The target is the MSP domain of the uncharacterized Caenorhabditis elegans protein D2007.2: GVTVIPRVARFSIEGGLSTHTLMNHSDNRIAVKITCSDNNMYRVTPVYATVEPGQSLPLHIARITSDLIKRDRLCVNILEADGNKEAREIFKKNANTRAPASINMALEA

The starting antibody Fv, numbered sequentially along each chain: VH: QVQLVQSGAEVKKPGASVKVSCKASGYTFTDYGLNWMRQAPGQGLEWMGWISIASRDAKYADKFQGRVTFTLDTSISTAYMELSRLRSDDTAVYYCARQVRSNKVIDYWGQGTLVTVSS VL: DVVMTQSPLSLPVTLGQPASISCRSSQSNDVLLSLKYYHWYLQKPGQSPQLLIYKVSNRASGVPDRFSGSGSGTDFTLKISRVEAEDVGVYYCMQNLLPPFTFGQGTKLEIK

Predicted starting complex, target first:
Amino acid sequence: GVTVIPRVARFSIEGGLSTHTLMNHSDNRIAVKITCSDNNMYRVTPVYATVEPGQSLPLHIARITSDLIKRDRLCVNILEADGNKEAREIFKKNANTRAPASINMALEA
Amino acid sequence: QVQLVQSGAEVKKPGASVKVSCKASGYTFTDYGLNWMRQAPGQGLEWMGWISIASRDAKYADKFQGRVTFTLDTSISTAYMELSRLRSDDTAVYYCARQVRSNKVIDYWGQGTLVTVSS
Amino acid sequence: DVVMTQSPLSLPVTLGQPASISCRSSQSNDVLLSLKYYHWYLQKPGQSPQLLIYKVSNRASGVPDRFSGSGSGTDFTLKISRVEAEDVGVYYCMQNLLPPFTFGQGTKLEIK
């Protein structure tokens, strides 16, 4: 399967950066798209990527300085990747035809 | 209408302390954050720090850490900035400014308070 | 600390002509750069600063539409399409993404 470690990104109200690792334990190349519940408070890089079997992908998350305390999340959306296509194309082509697998990451301040 | 009204000008000697007040009106004081800035004569703007009125947590710029304290009296919608161990290069106009919590806009500034430090 | 660098520092302009002020952020982190918490302020002579543009390109309430902001990455621009006498003052760019919050050096706009 696919795992993300750690699955919780913790921030102070001062904000900053958090680093996580997505690991592809499957036998298949995967396409990844990452969405966020609040794109004004948080940003993630990359938003789209492909990950070869047995390989990993670093995820970088930033939070602005803010005293608004609420629960937010990132959704890591996963599809099997066809051939050599780019992740953005894979997700666009399959927008209404394949339900991606998902991993939720907690964003906590 | 939103207003931030600051206390009047002060003349201080080196080594003294000054406490500047900032009284808010026209909005719910606890729904916003507050920043303090200063501007030396003929110079640009310098951020001194920020206080969350909701949590009372303050962040001070490193330059002022240990010399500046932000306090609040929420019963009268008033914030205070106290700067200690004053030096001549602390001569400046000091401003409070309101910060919208949702989009971080600093949208209203007080009229400024001139603090003059001279021997 | 993020340094905000303005250019020019002095801007003499003829009434009715356009004006342009540049600001560059020393922020090097791509994730942080994508969060566009960069703003423009005008300090008219003898007055407190006033907000003109927030989050790169949004005009504050009551700001005339001759003011516009744009930018991407580390580079941001304030434009005045047609300078009026009331536009005289010092313009500051500012970032408040993460502490410490920092201002540019200021650009003094004067009518020549």
């Amino acid at each position: 399967g696919v795992t993300v470690i750690p699955r919780v990104a913790r921030f102070s109200i001062e904000g900053g950066l958090s680093t996580h690792t997505l690991m592809n334990h499957s036998d298949n190349r995967i396409a990844v798209k990452i969405t966020c519940s609040d794109n004004n408070m948080y940003r993630v890089t990359p938003v789209y990527a492909t990950v070869e079997p047995g390989q990993s992908l670093p995820l970088h998350i930033a939070r602005i300085t803010s005293d608004l305390i609420k629960r937010d999340r990132l959704c890591v959306n996963i599809l099997e990747a066809d051939g050599n296509k780019e992740a953005r194309e894979i997700f666009k082509k399959n927008a209404n035809t394949r339900a991606p697998a998902s991993i939720n990451m907690a964003l906590e301040a | 209408q939103v207003q931030l009204v600051q206390s009047g000008a002060e003349v201080k000697k080196p080594g003294a302390s000054v406490k500047v007040s900032c009284k808010a009106s026209g909005y719910t004081f606890t729904d916003y954050g507050l920043n303090w800035m200063r501007q030396a004569p003929g110079q640009g703007l310098e951020w001194m720090g920020w206080i969350s009125i909701a949590s009372r947590d303050a962040k001070y710029a490193d330059k002022f850490q240990g010399r500046v304290t932000f306090t609040l009296d929420t019963s009268i919608s008033t914030a205070y900035m106290e700067l200690s161990r004053l030096r001549s290069d602390d001569t400046a106009v000091y401003y409070c400014a309101r910060q919208v919590r949702s989009n971080k806009v600093i949208d209203y500034w007080g009229q400024g308070t001139l603090v003059t430090v001279s021997s | 600390d993020v340094v905000m660098t303005q250019s020019p520092l002095s801007l003499p302009v003829t009434l009715g002509q356009p004006a342009s002020i540049s600001c560059r952020s020393s922020q090097s982190n791509d994730v942080l750069l994508s969060l566009k918490y960069y703003h423009w302020y005008l300090q008219k002579p003898g007055q407190s600063p006033q907000l003109l543009i927030y989050k790169v390109s949004n005009r504050a309430s009551g700001v005339p539409d001759r003011f516009s902001g744009s930018g991407s990455g580390t580079d941001f621009t304030l434009k005045i399409s047609r300078v009026e006498a009331e536009d005289v003052g010092v313009y500051y760019c500012m970032q408040n993404l993460l502490p410490p919050f920092t201002f540019g050096q200021g650009t003094k706009l004067e009518i020549k």

Every structure and outcome here is a computed view of the interface, not a lab measurement.

## Round 1: heavy-chain K104Q

The heavy-chain K104Q variant comes out about level in predicted affinity. In CDR-H3, lysine lies against target I64 and T65 and hydrogen-bonds to the T65 backbone. Glutamine does the same and adds a bond to the T65 side chain, suggesting that reach and polarity matter more than charge. The baseline keeps lysine.

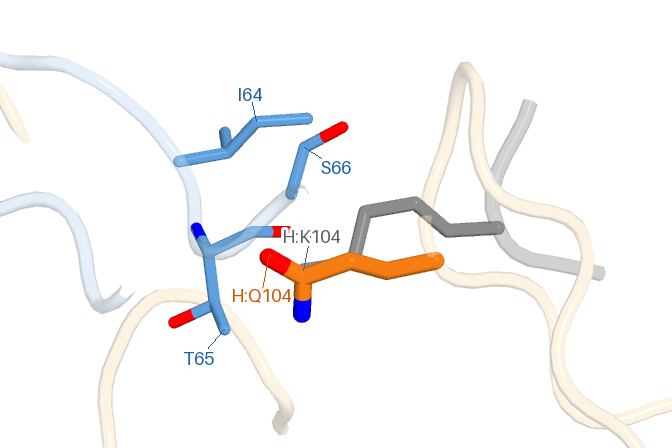
Heavy-chain K104Q, with the old side chain in gray, the new one in orange, and target I64, T65 and S66 in blue. The close-ups each come from a single predicted structure, whose polar contacts are dashed; a bond that most other predictions lack is treated as absent in the text.

## Round 2: light-chain L35Q

Next to the baseline, the light-chain L35Q variant is predicted to bind far worse. This CDR-L1 leucine rests on target R43, A62 and I64, whereas the glutamine variant has no reliable placement. A polar amide probably suits this largely greasy patch poorly.

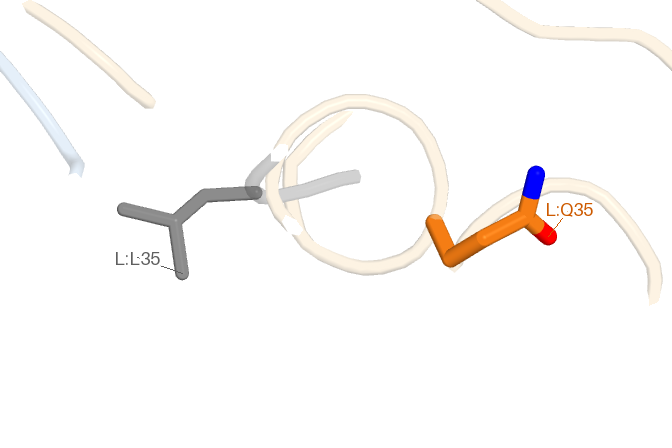
Light-chain L35Q, with the old binder overlaid on the new pose and no target residue close enough to draw.

## Round 3: heavy-chain R101K

The thing to know about heavy-chain R101K is that it greatly weakens the modelled interaction. The CDR-H3 arginine forms a salt bridge with target D67, hydrogen-bonds to its backbone and touches L68. With lysine, the binding pose becomes uncertain, so in this background positive charge alone seems insufficient.

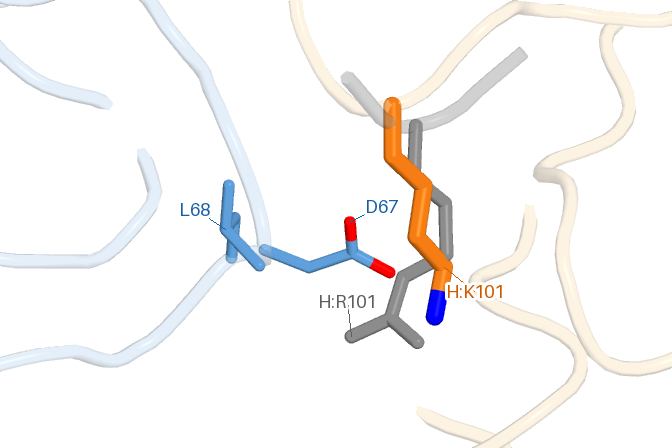
Heavy-chain R101K beside target D67 and L68.

## Round 4: light-chain S34E

Carrying light-chain S34E, the binder is expected to attach less firmly. The CDR-L1 serine hydrogen-bonds to target R43 through both backbone and side chain. Glutamate keeps only the backbone bond and makes no salt bridge, despite its complementary charge. Elsewhere, heavy-chain K59 loses its salt bridge to target E14, which may add to the cost.

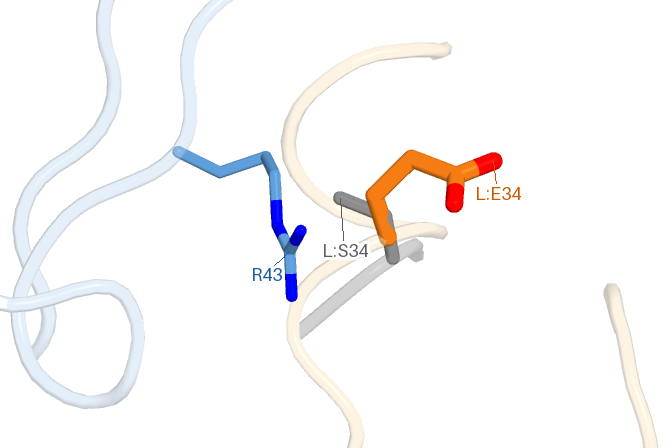
Light-chain S34E beside target R43.

## Round 5: heavy-chain D57Y, light-chain Y37L

Pairing heavy-chain D57Y with light-chain Y37L leaves predicted affinity about unchanged. The new CDR-H2 tyrosine retains contact with target I13 and adds a hydrogen bond to E14. In CDR-L1, leucine still meets target I64 but lacks the hydroxyl for bonding to the N40 backbone. A gain may be offsetting a loss, and neither swap is kept.

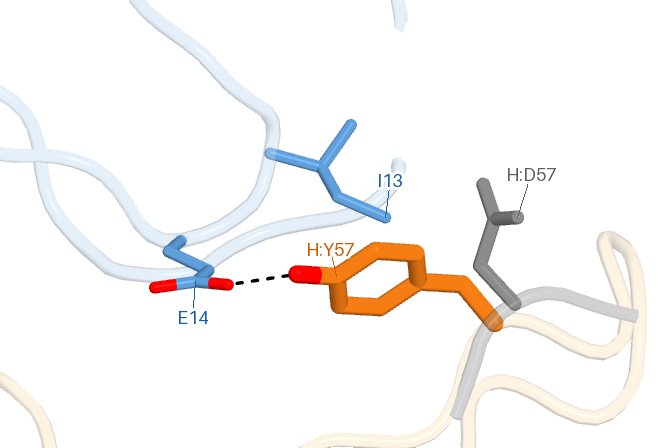
Heavy-chain D57Y with target I13 and E14.

## Round 6: heavy-chain K104L

Compared with the baseline, heavy-chain K104L binds far worse in the prediction. Leucine's side chain cannot replace lysine's hydrogen bond to the target T65 backbone, and no trustworthy pose emerges. Since glutamine is tolerated, the likely requirement is a donor that reaches that backbone.

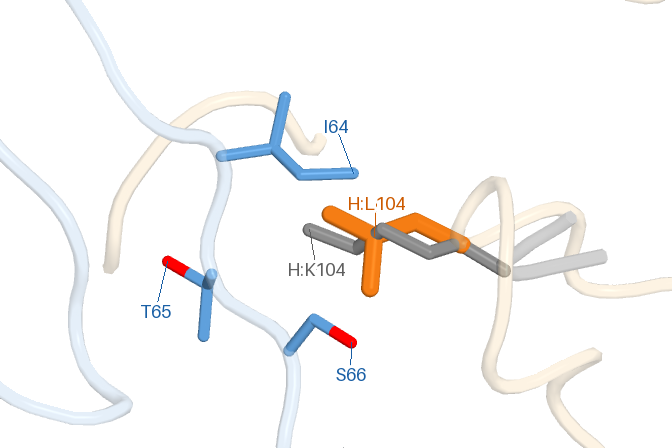
Heavy-chain K104L near target I64, T65 and S66.

## Round 7: light-chain L35D

Light-chain L35D sharply weakens the predicted interaction. Leucine's fit against target R43, A62 and I64 gives way to an uncertain pose. Aspartate could in principle pair with R43, but burying a short, charged side chain beside nonpolar residues probably costs more than it returns.

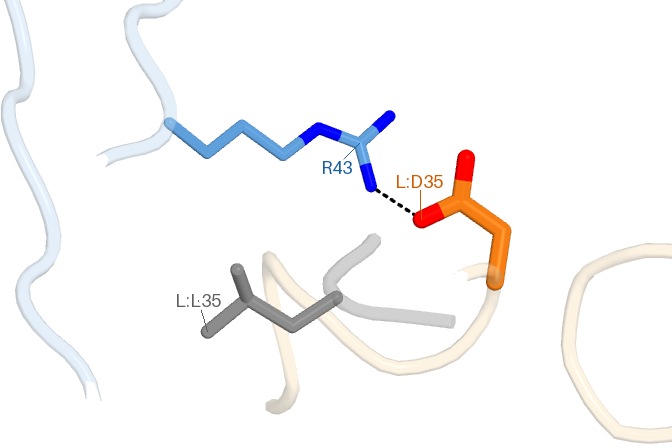
Light-chain L35D and target R43, with the old binder overlaid on the new pose.

## Round 8: light-chain L35F

With light-chain L35F, the binder is predicted to hold on more firmly. Phenylalanine keeps leucine's contacts with target R43, A62 and I64 and extends to M41 and Y42, although some neighbouring light-chain contacts drop away. Taken with the glutamine and aspartate results, this suggests a patch that rewards broad hydrophobic coverage. The swap joins the baseline.

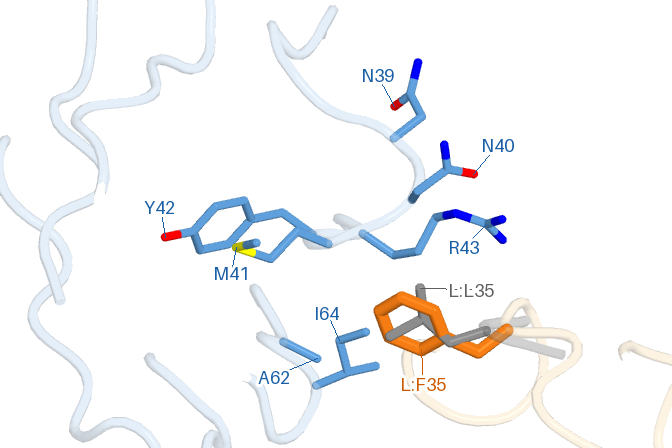
Light-chain L35F among target M41, Y42, R43, A62 and I64.

## Round 9: heavy-chain W50Y, light-chain Y37I

The variant with heavy-chain W50Y and light-chain Y37I shows a large loss in predicted affinity. The CDR-H2 tryptophan spans target I13, T65 and D67, while tyrosine reaches only T65. On the light chain, isoleucine gives up the hydrogen bond to the target N40 backbone and only grazes I64. Both smaller side chains cover less, so the blame cannot be assigned to either alone.

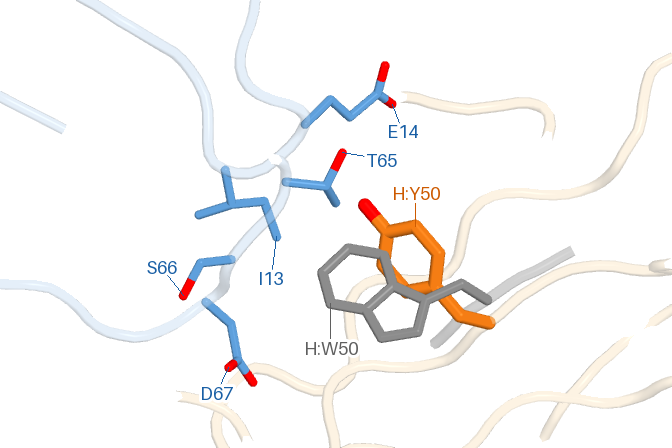
Heavy-chain W50Y with target I13, E14, T65, S66 and D67.

## Round 10: heavy-chain S52F

Against the baseline, heavy-chain S52F is computed to bind far worse. The CDR-H2 serine hydrogen-bonds to target D67. Phenylalanine spreads over target I13, T65, S66 and D67 but forfeits that bond, and heavy-chain R101 loses its bond to the D67 backbone. The ring apparently disturbs a polar network worth more than the added surface.

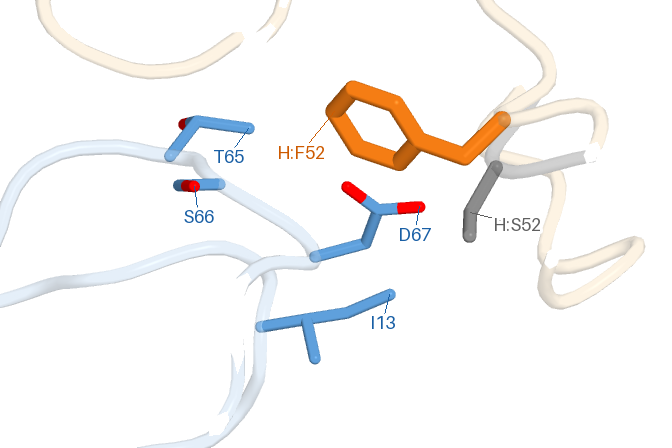
Heavy-chain S52F with target I13, T65, S66 and D67.

## Round 11: heavy-chain S55M

The main point about heavy-chain S55M is that it strengthens the modelled interaction. Serine at this CDR-H2 position only brushes target I13, and methionine just skims I13 and D67. Light-chain N29 regains contact with target L17, but the contacts do not really explain the improvement. Methionine goes into the baseline.

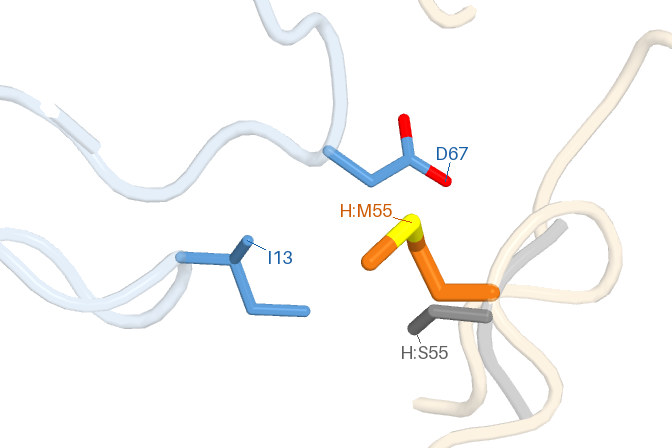
Heavy-chain S55M near target I13 and D67.

## Round 12: heavy-chain K104T, light-chain S34E

Carrying heavy-chain K104T and light-chain S34E, the binder is expected to grip less firmly. Threonine touches target I64 but loses lysine's hold on T65, whose backbone now bonds to heavy-chain Q99 and no longer to light-chain L97. Glutamate again drops serine's side-chain bond to target R43. Since S34E alone is unfavorable on an earlier baseline, threonine's share is unclear.

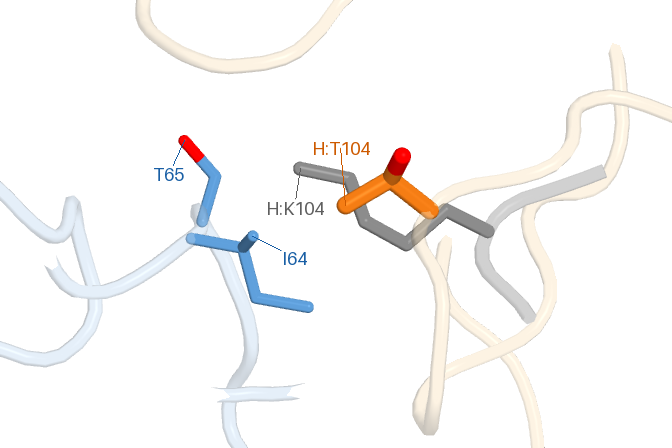
Heavy-chain K104T beside target I64 and T65.

## Round 13: light-chain L97W and P99Y

Light-chain L97W plus P99Y brings a steep drop in predicted affinity. In CDR-L3, the leucine's backbone hydrogen-bonds to the backbone of target T65, and proline sits against the same residue. The variant cannot be placed with confidence. The large rings may crowd the loop, or losing proline may alter its shape.

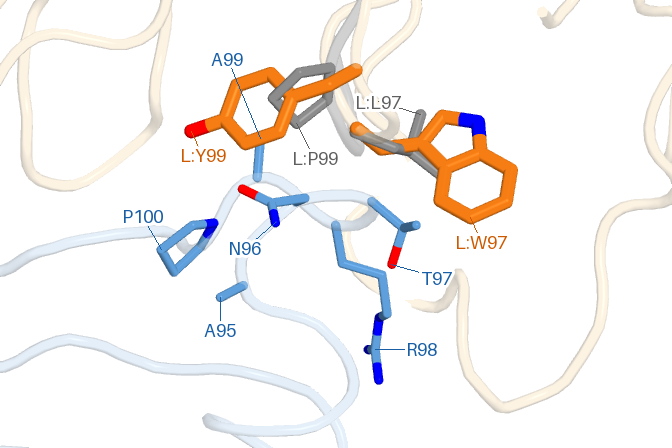
Light-chain L97W and P99Y near target A95 through P100, with the old binder overlaid on the new pose.

## Round 14: heavy-chain S102W

Next to the baseline, heavy-chain S102W is predicted to bind slightly worse. Serine and tryptophan alike make only glancing contact with target L68 from CDR-H3, so the extra bulk seems to find nothing useful to cover. Small losses elsewhere, including light-chain F35 against target A62, may account for the dip.

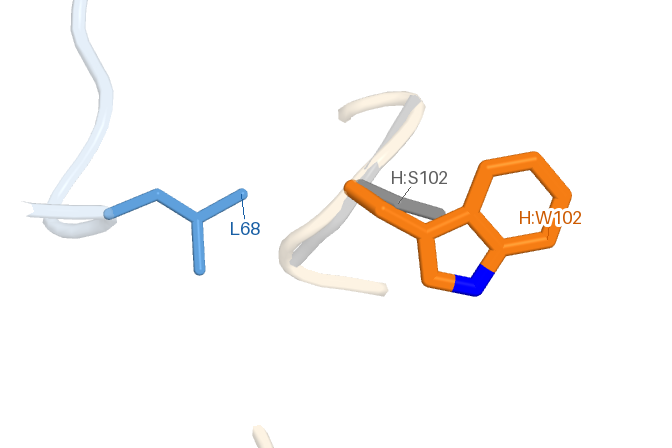
Heavy-chain S102W near target L68.

## Round 15: light-chain L97I and F101Y

Together, light-chain L97I and F101Y strengthen the computed interaction. Isoleucine preserves the backbone-to-backbone bond with target T65, while tyrosine touches T65 more lightly than phenylalanine does. Light-chain P99 gains contact with target E14. CDR-L3 may be settling differently, but the contacts give no clear reason and neither swap is isolated. Both enter the baseline.

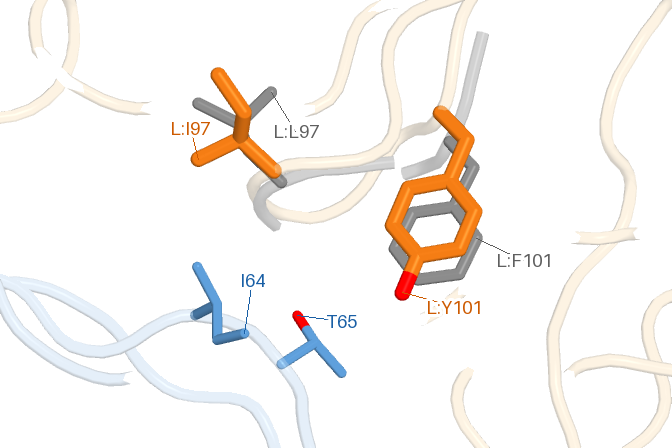
Light-chain L97I and F101Y with target I64 and T65.

## Round 16: heavy-chain D57K and R101K

With heavy-chain D57K and R101K, the binder is expected to attach about as firmly as before. Heavy-chain K57 touches target I13 just as aspartate does. Heavy-chain K101 keeps the salt bridge to target D67 and the contact with L68, but loses the D67 backbone bond. The contrast with round 3 suggests that the need for arginine depends on context, with D57K or the intervening swaps compensating. The baseline stays put.

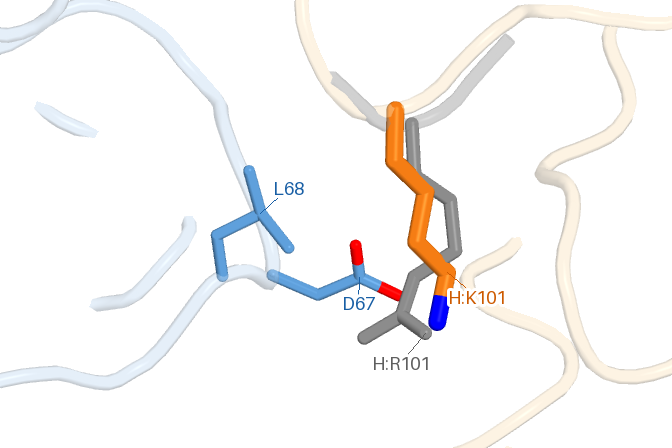
Heavy-chain R101K with target D67 and L68.

## Round 17: heavy-chain W50S

The heavy-chain W50S variant loses predicted affinity. Tryptophan covers target I13, T65 and D67, whereas serine makes no lasting contact, and light-chain S34 also loses a hydrogen bond to target R43. The broad indole probably fills space that smaller residues leave open, which fits round 9 too.

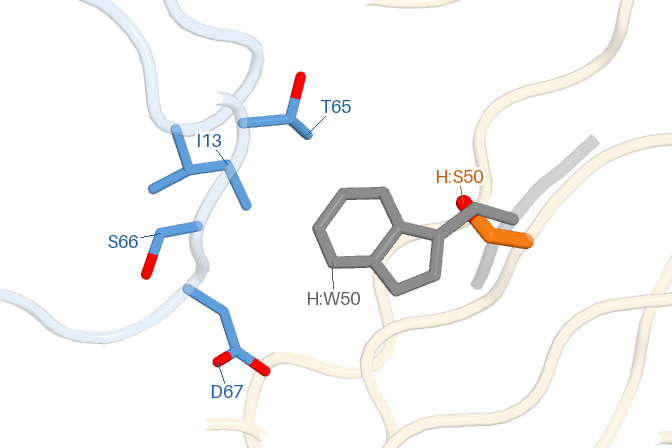
Heavy-chain W50S near target I13, T65, S66 and D67.

## Round 18: heavy-chain M55Y

Relative to the baseline, heavy-chain M55Y is modelled as binding about equally well. Methionine by now rests on target I13, and tyrosine trades that for D67 and I69. These look like contacts of similar value, and methionine stays.

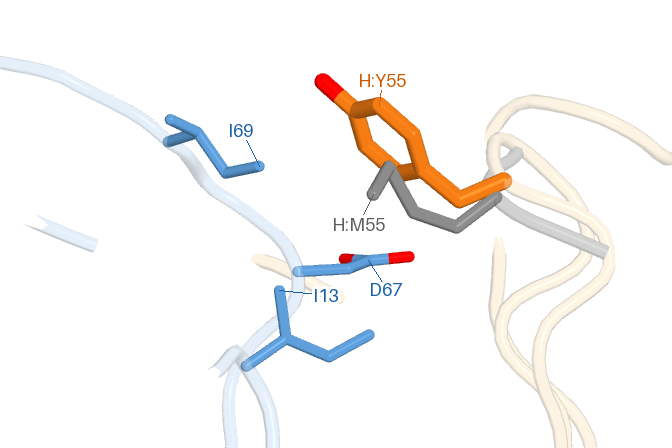
Heavy-chain M55Y with target I13, D67 and I69.

## Round 19: light-chain V31N

The thing to know about light-chain V31N is that it severely weakens the predicted interaction. The CDR-L1 valine nestles against target strand residues R43, V44, T45, H60 and A62. Asparagine hydrogen-bonds to T45 and the backbones of R43 and H60 but covers less of the patch, and heavy-chain K59 loses its salt bridge to target E14. The new bonds probably fail to repay the lost nonpolar fit and the cost of stripping water from an amide.

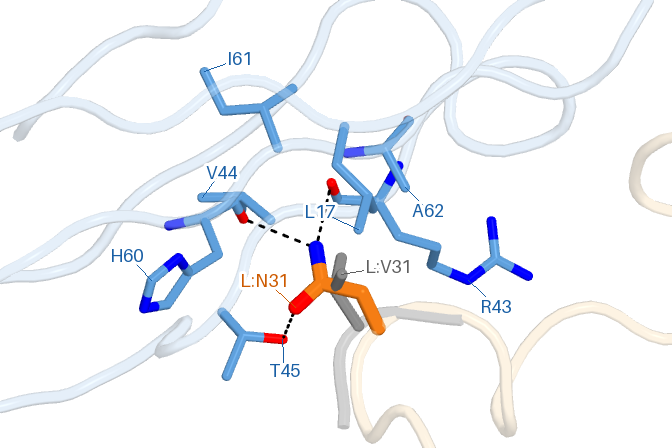
Light-chain V31N among target R43, V44, T45, H60 and A62.

## What the target wants

The best design carries heavy-chain S55M and light-chain L35F, L97I and F101Y. It has a confidently modelled interface and is predicted to bind far better than the start.

Its sequence: VH: QVQLVQSGAEVKKPGASVKVSCKASGYTFTDYGLNWMRQAPGQGLEWMGWISIAMRDAKYADKFQGRVTFTLDTSISTAYMELSRLRSDDTAVYYCARQVRSNKVIDYWGQGTLVTVSS VL: DVVMTQSPLSLPVTLGQPASISCRSSQSNDVLLSFKYYHWYLQKPGQSPQLLIYKVSNRASGVPDRFSGSGSGTDFTLKISRVEAEDVGVYYCMQNILPPYTFGQGTKLEIK

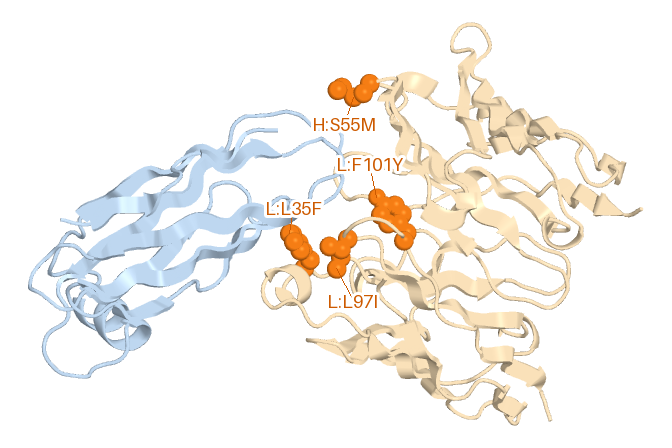
The final complex, with the target in pale blue, the binder in pale orange and side chains that differ from the start as orange spheres.

On the target strands around R43 and A62, extending to I64, the predictions favor nonpolar cover: valine at light-chain 31 and phenylalanine at light-chain 35. Beside them, a small serine at light-chain 34 suits target R43 better than glutamate does.

Along the target loop from T65 to D67, they favor well-placed polar groups. That means serine at heavy-chain 52, a long donor such as lysine or glutamine at heavy-chain 104, and a positive charge at heavy-chain 101, where arginine is the safer choice. They also favor tryptophan at heavy-chain 50, methionine or tyrosine at heavy-chain 55, and the light-chain I97 and Y101 pair, with the backbone bond to target T65 intact.

The predictions argue against polar residues on the nonpolar patch, a bulky ring at heavy-chain 52, and large aromatics placed together at light-chain 97 and 99. Extra contacts or hydrogen bonds are a poor trade when they displace the chemistry that already suits that part of the target.